Substitutions in a nanobody designed against CdiI

The target was the ribonuclease toxin immunity protein CdiI from Pseudomonadota, or possibly one domain of it: MDFPIVLEENLFPMQAFFNAMPARSLISVLTAFCGGVGAGFNDAVCEFPDELNEGETQFEGVRFYIFDEELTVASSEFFDVLSKVCFIYIERYPDMSEEVGDLLEKLAVRLRERDSSHPH

The starting nanobody, numbered sequentially rather than by an antibody scheme, was: QVQLQESGGGLVQPGGSLTLSCAASGYTSSIRFMGWFRQAPGKENEGVAAILLKSGYPTYADSVKGRFTISRDNAKDTVYLRMNSLKPEDTAIYYCASGGIAYLSPRSAEYWGQGTQVTVSS

In silico complex, binder last:
Amino acid sequence: MDFPIVLEENLFPMQAFFNAMPARSLISVLTAFCGGVGAGFNDAVCEFPDELNEGETQFEGVRFYIFDEELTVASSEFFDVLSKVCFIYIERYPDMSEEVGDLLEKLAVRLRERDSSHPH
Amino acid sequence: QVQLQESGGGLVQPGGSLTLSCAASGYTSSIRFMGWFRQAPGKENEGVAAILLKSGYPTYADSVKGRFTISRDNAKDTVYLRMNSLKPEDTAIYYCASGGIAYLSPRSAEYWGQGTQVTVSS
Repeated sequence: MDFPIVLEENLFPMQAFFNAMPARSLISVLTAFCGGVGAGFNDAVCEFPDELNEGETQFEGVRFYIFDEELTVASSEFFDVLSKVCFIYIERYPDMSEEVGDLLEKLAVRLRERDSSHPH
Repeated sequence: QVQLQESGGGLVQPGGSLTLSCAASGYTSSIRFMGWFRQAPGKENEGVAAILLKSGYPTYADSVKGRFTISRDNAKDTVYLRMNSLKPEDTAIYYCASGGIAYLSPRSAEYWGQGTQVTVSS
């Protein structure tokens, strides 16, 4: 595992997603996240509300699935865990630190704007 | 090169409040976050809170969520840590820090202030 993070047991679907993500996918995944687009690796899936079709049940934050387990986390908890994953990445690939930092800041702007919107 | 100057530490009773300030100067275009780390006697340095300067997006350690609030001024070169409901366990030297990734690990910090003492004692 490129990102062997350990989270509280109630956060397992999010842990499973990042544990399954290969390091080579980090930049493309961050780029997708900045556009409100999730990702999937095997049975682990990350989904944003922006991807819901008309008629689907709305949610706030970020949603994760692993098999039949589902978790929706607040944007802040998602961003904290993502920042940890990114820090592990740049420790191994320090030349990428500027690009990763730029993507995280772009994502933070998007998440802050979304959180400032009215609920529902 | 970035210089960080803390202020606002002091002695306070349990349940009390303090606000810490940190001013950044020098070549600040190279930093993306400012934040606070603390070290109590006999303990490891731990992250408390950080804020991304451009977006204002905050991060908090679990031990301070709901009690501490990090914010920045409009010029984005000064950050504040408002500490409410202070406990004896919050007693530490508080260090301002800055860098490129706002993850609450001392290894993420590139620049450090000299520290300011916060003492919570009855």

All structures and binding outcomes here were computed, and none came from an experiment.

For the binder carrying Tyr103→Arg in CDR3, predicted association with the target was strongly disfavored relative to the starting sequence. The tyrosine had rested against Ser83, Lys84 and Phe87 on a target helix, whereas the variant could not be placed reliably. A charged group was probably a poor match for the nonpolar ring of Phe87, and Lys84 may have repelled it. The starting design remained the parent sequence.

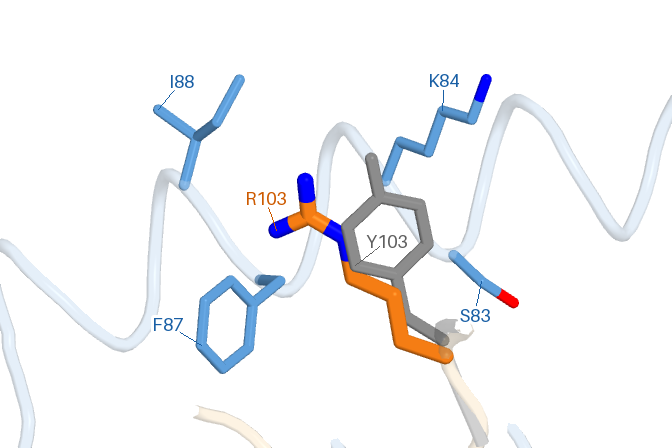
Tyr103→Arg, with the old side chain in gray, the new one in orange, and target Ser83, Lys84, Phe87 and Ile88 in blue. In every panel, a dashed line is a polar contact in that particular model; the text follows the consensus of the predictions, so the two can differ.

Thr59→Asn in CDR2 pushed predicted binding downward. The threonine had formed a hydrogen bond with target Asp80, and with asparagine the docking became uncertain. Asparagine can also donate hydrogen bonds, so its different reach and lack of a β-branch may have been the problem. Thr59 was kept.

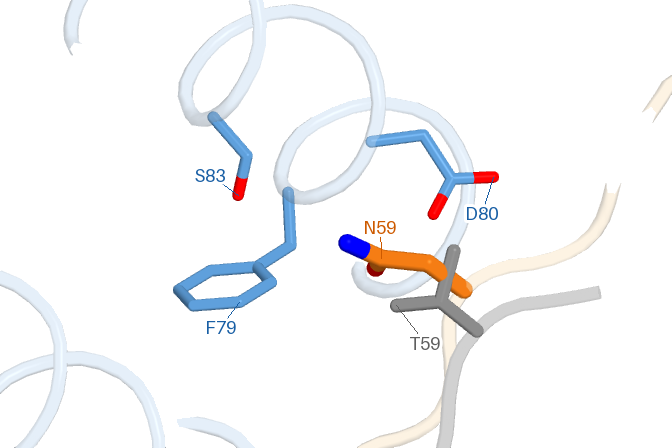
Thr59→Asn beside target Phe79, Asp80 and Ser83.

With Tyr57→Arg, also in CDR2, modelled binding was greatly diminished. Tyr57 had lain against target Ser76, Phe79, Ala108, Leu111 and Arg112 while hydrogen bonding to the backbone of Ser75 and Ser76. No dependable complex emerged for the variant, and it was dropped. Arginine presumably could not replace the ring on this largely hydrophobic patch, and would have brought a like charge near Arg112.

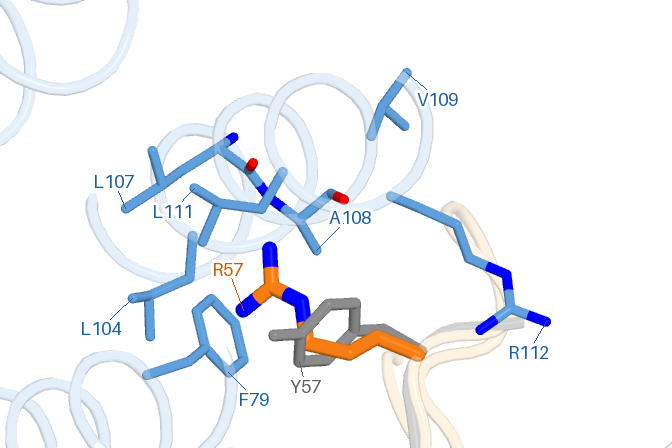
Tyr57→Arg laid onto the parent's pose, with target residues including Phe79, Ala108, Leu111 and Arg112.

The Thr59→Asp variant was predicted to associate far less readily than the parent sequence, and its position on the target was unresolved. Where threonine had offered a hydroxyl to target Asp80, aspartate would have set one carboxylate against another. That repulsion could explain why it fared worse than the neutral asparagine. Threonine again stayed.

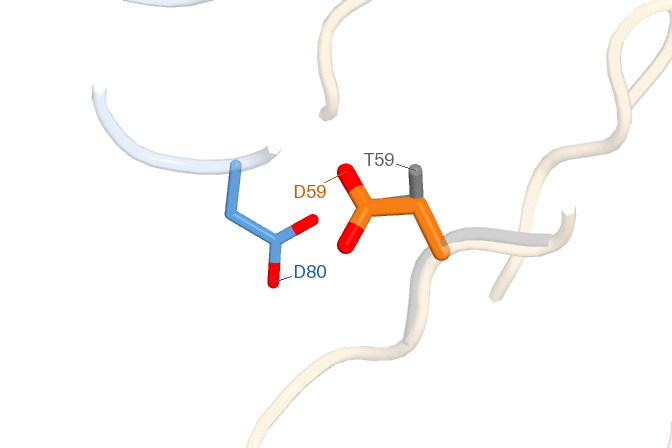
Thr59→Asp laid onto the parent's pose, with target Asp80.

Variant Met34→Thr, in CDR1, behaved as an improved binder in the predictions. Neither methionine nor threonine made a lasting contact with the target, so the contacts did not explain the gain. This position usually points into the nanobody core, where a smaller residue might alter how the loops sit. The variant became the parent sequence.

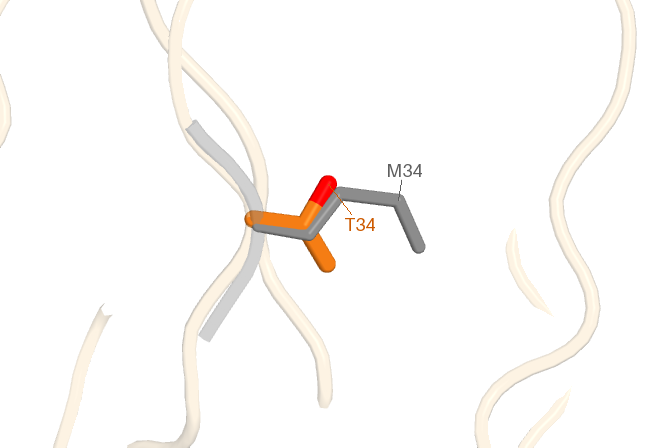
Met34→Thr, with no target residue near enough to be drawn.

When Tyr103→Asp was applied to this new parent, computed binding went down sharply. The binder adopted a different pose, in which Asp103 hydrogen bonded to target Ser28 instead of meeting Ser83, Lys84 and Phe87. Since a negative charge had now failed as well as a positive one, repulsion by Lys84 could not be the whole explanation, and the site seemed to need nonpolar surface. The substitution was discarded.

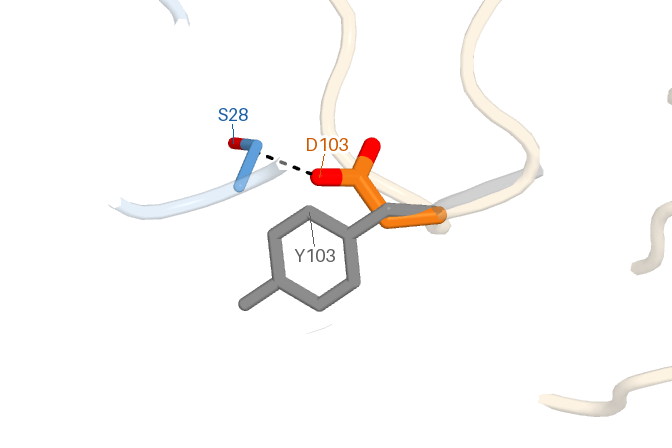
Tyr103→Asp with target Ser28, the earlier binder laid onto the new pose.

For the binder carrying Leu52→Ile in CDR2, modelled association was heavily disfavored relative to the parent sequence. Leu52 had leaned on target Phe79, but its isomer gave no trustworthy binding mode. The two residues are similar in size and hydrophobicity, which suggested that shape mattered: isoleucine branches next to the backbone and may have fitted the space poorly. Leucine was retained.

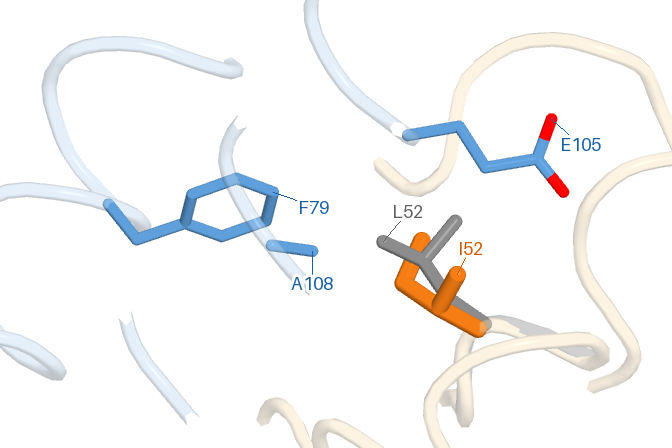
Leu52→Ile beside target Phe79, Glu105 and Ala108.

Ser55→Met in CDR2 drove predicted binding steeply downward. The serine had sat close against target Ala108 and Val109, with a backbone hydrogen bond to Glu105. The methionine variant had no well-defined placement, perhaps because its long side chain could not fit where the loop approached the helix so closely. It was not carried forward.

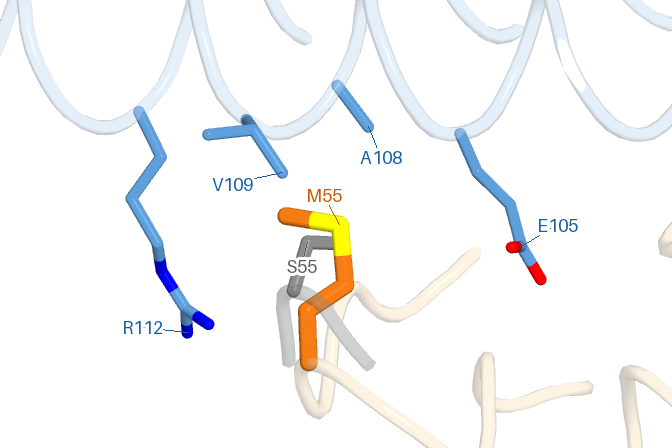
Ser55→Met beside target Glu105, Ala108, Val109 and Arg112.

With Lys54→His, at the neighboring CDR2 position, predicted binding was enhanced. Both residues lay against target Glu105 and made a backbone hydrogen bond to it, so the contacts offered no clear reason. Lysine had formed no salt bridge there, and a compact ring may have supplied the same contact with less flexibility. His54 joined Thr34 in the parent sequence.

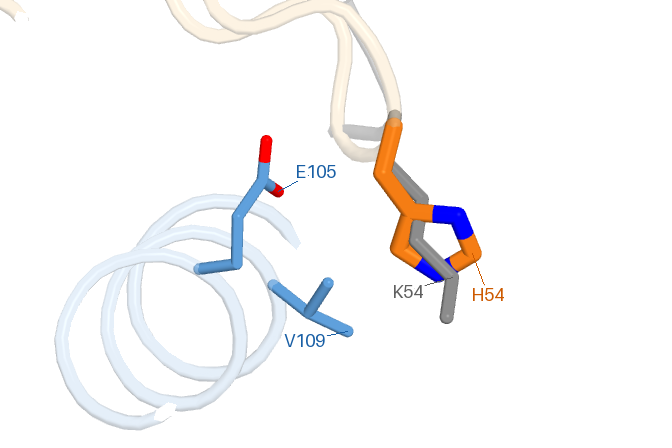
Lys54→His beside target Glu105 and Val109.

The Tyr103→Val variant was expected to associate about as readily as the parent sequence. Valine reached target Ser83, Lys84 and Phe87, just as tyrosine had. Elsewhere, binder Thr59 regained a hydrogen bond to target Asp80 that the parent by then lacked, while binder Ile101 lost touch with target Val100. A small hydrophobic residue apparently sufficed at position 103, without a ring or hydroxyl. As it brought no advantage, tyrosine stayed.

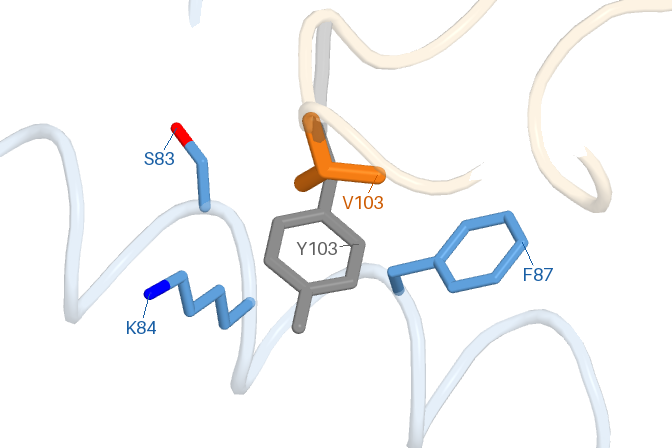
Tyr103→Val beside target Ser83, Lys84 and Phe87.

Variant Arg107→Thr, in CDR3, was modelled as a severely compromised binder. Arginine had stretched along target Phe87 and formed a salt bridge with Glu91, whereas the short, neutral threonine only grazed both. A new salt bridge between binder Lys65 and target Asp80 did not make up the loss. Both length and charge probably mattered at this position, and Arg107 was kept.

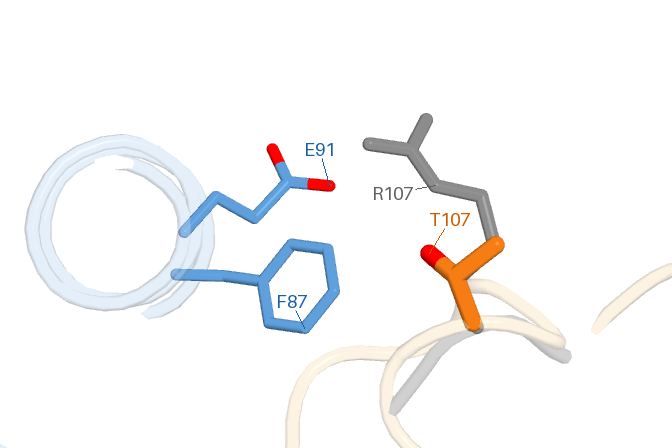
Arg107→Thr beside target Phe87 and Glu91.

When Leu52→Phe was introduced, expected binding fell a long way. In the parent sequence, leucine fitted against target Phe79 and Glu105, but with phenylalanine no convincing complex was found. Although two aromatic rings can pair favorably, there may have been no room for that here. Together with the isoleucine result, this pointed to a space sensitive to both bulk and branching, and leucine remained.

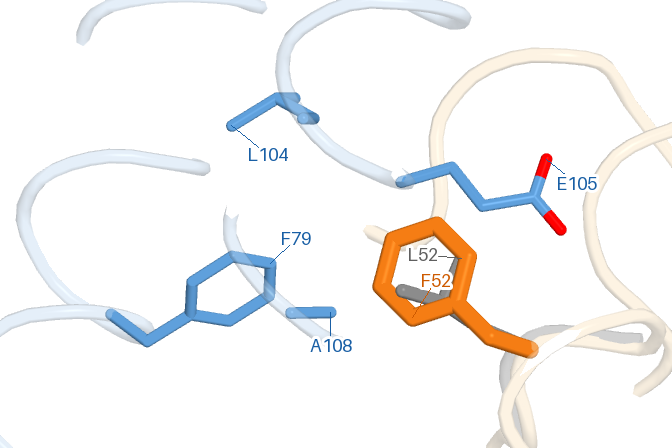
Leu52→Phe beside target Phe79, Leu104, Glu105 and Ala108.

For the binder carrying Tyr103→Lys, computed association was strongly disfavored relative to the parent sequence. The tyrosine's contacts with target Ser83, Lys84 and Phe87 gave way to an uncertain docking, and the variant was set aside. Arginine, aspartate and lysine had all done badly where valine was tolerated, supporting the inference that this spot accepted different sizes but not a charge.

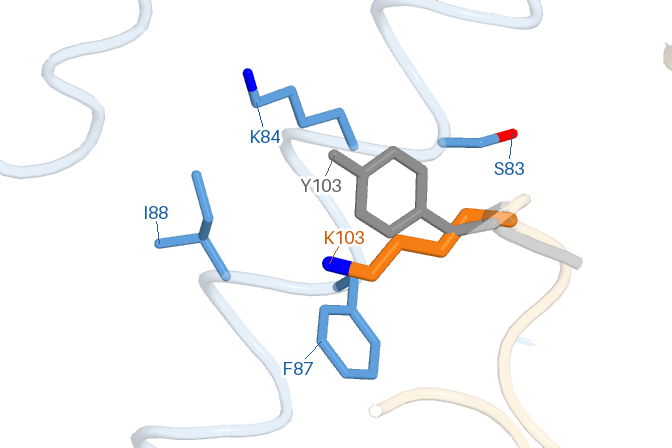
Tyr103→Lys laid onto the parent's pose, with target Ser83, Lys84, Phe87 and Ile88.

Ala102→Pro in CDR3 pushed predicted binding upward. Alanine had merely brushed target Ser83, while proline settled against Phe79, the ring already engaged by binder Leu52 and Tyr57. Binder Lys65 also gained a salt bridge with target Asp80. The added nonpolar contact probably helped, and proline's restricted backbone may have steadied the loop. Pro102 was adopted into the parent sequence.

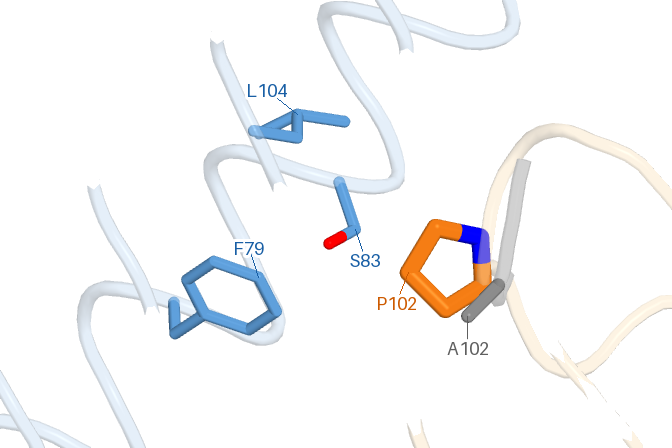
Ala102→Pro beside target Phe79, Ser83 and Leu104.

With Ser108→Asp in CDR3, modelled binding was severely diminished. The serine had rested on target Phe87, and the variant could not be docked with any certainty. A carboxylate is costly to strip of water, and a phenyl ring would likely have offered little in return. Ser108 was retained.

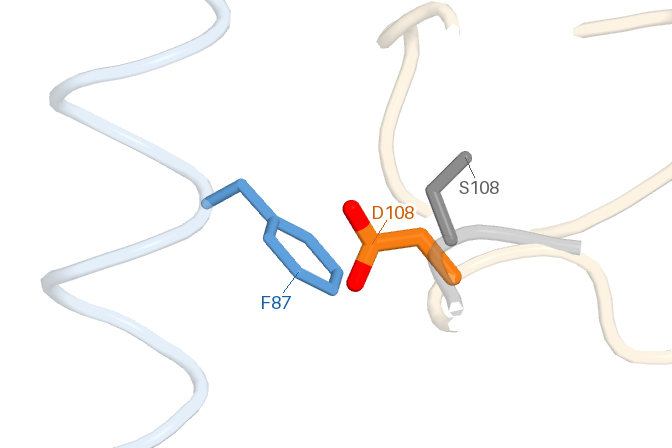
Ser108→Asp laid onto the parent's pose, with target Phe87.

The Arg32→His variant, altered in CDR1, was predicted to associate more readily than the parent sequence. Arginine had contacted target Gly101 and formed a salt bridge with Asp102. Histidine lay against both Glu98 and Gly101 and hydrogen bonded to the backbone and side chain of Asp102. In addition, binder Ser29 gained a hydrogen bond to target Glu98, and the backbone of binder Leu53 gained one to target Glu105. The shorter side chain may have let the loops sit more snugly on the helix, outweighing the lost salt bridge. His32 was carried forward.

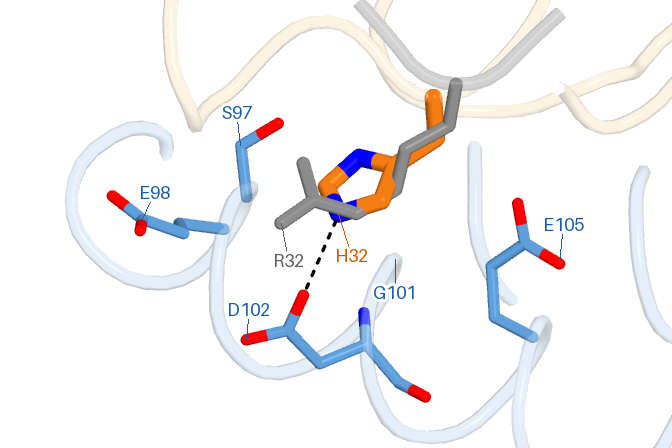
Arg32→His beside target Ser97, Glu98, Gly101, Asp102 and Glu105.

Variant Tyr57→Ile behaved as a much weaker binder than the parent sequence in the predictions. Isoleucine still met target Ala108 and Arg112 but no longer reached Phe79 or Leu111. Other CDR2 interactions went too: the backbone hydrogen bonds from Leu53 to target Glu105 and from Gly56 to target Arg112, and the contact of Ser55 with target Ala108. Added contact between binder His32 and target Asp102 did not compensate. Hydrophobicity alone seemed insufficient here, and the broad tyrosine ring may have anchored the whole loop. Tyr57 was kept.

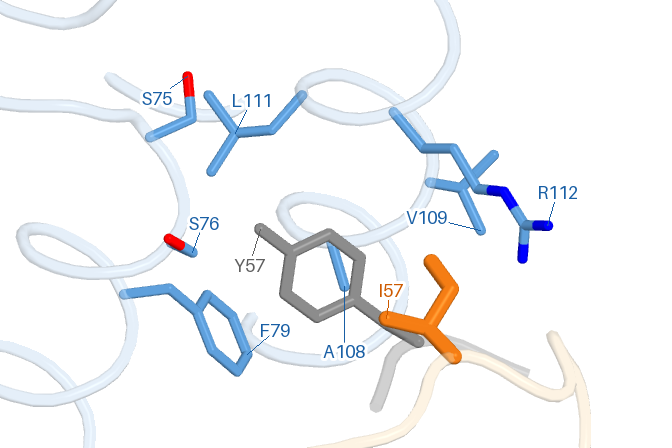
Tyr57→Ile among target residues including Phe79, Ala108, Leu111 and Arg112.

The best design overall was Arg32→His + Met34→Thr + Lys54→His + Ala102→Pro. It was predicted to bind far better than the starting nanobody, and its interface was modelled with confidence.

Its sequence was: QVQLQESGGGLVQPGGSLTLSCAASGYTSSIHFTGWFRQAPGKENEGVAAILLHSGYPTYADSVKGRFTISRDNAKDTVYLRMNSLKPEDTAIYYCASGGIPYLSPRSAEYWGQGTQVTVSS

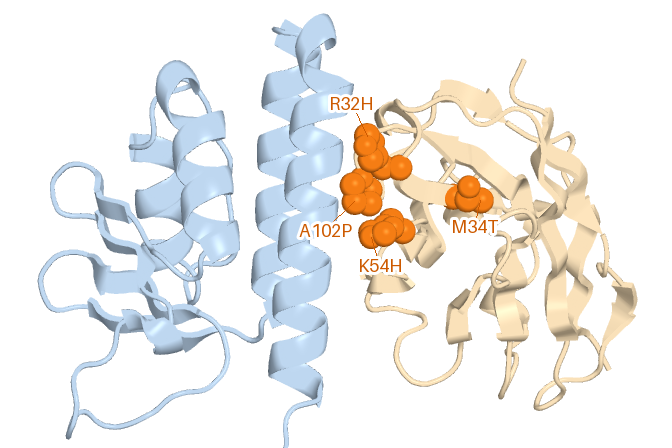
The whole final complex, with the target in pale blue, the binder in pale orange, and the side chains that differ from the start as orange spheres.

Taken together, the predictions favored a binder that covered the nonpolar helical surface around target Phe79 and Phe87. At Phe79 they preferred binder Tyr57, which also reached target Ala108, Leu111 and Arg112, along with leucine at 52 and proline at 102. At Phe87 they favored an uncharged residue with nonpolar surface at binder position 103, either tyrosine or valine, a neutral serine at 108, and an arginine at 107 long enough to pair with target Glu91. Binder Ile101 lay among target Cys86, Phe87, Ile90, Val100 and Leu104, although it was never varied.

Along the target stretch from Glu98 to Arg112, the predictions favored compact side chains and hydrogen bonds. Histidine was preferred to the long basic residues at binder positions 32 and 54, and a small Ser55 suited a CDR2 backbone that bonded to target Glu105 and Arg112. Threonine was favored at binder position 34, which made no steady contact, and at 59, even though its bond to target Asp80 was absent from the final complex. The changes predicted to be worth avoiding were a charge at 103, arginine or isoleucine at 57, aspartate at 59 or 108, asparagine at 59, added bulk at 52 or 55, β-branching at 52, and a short neutral residue at 107.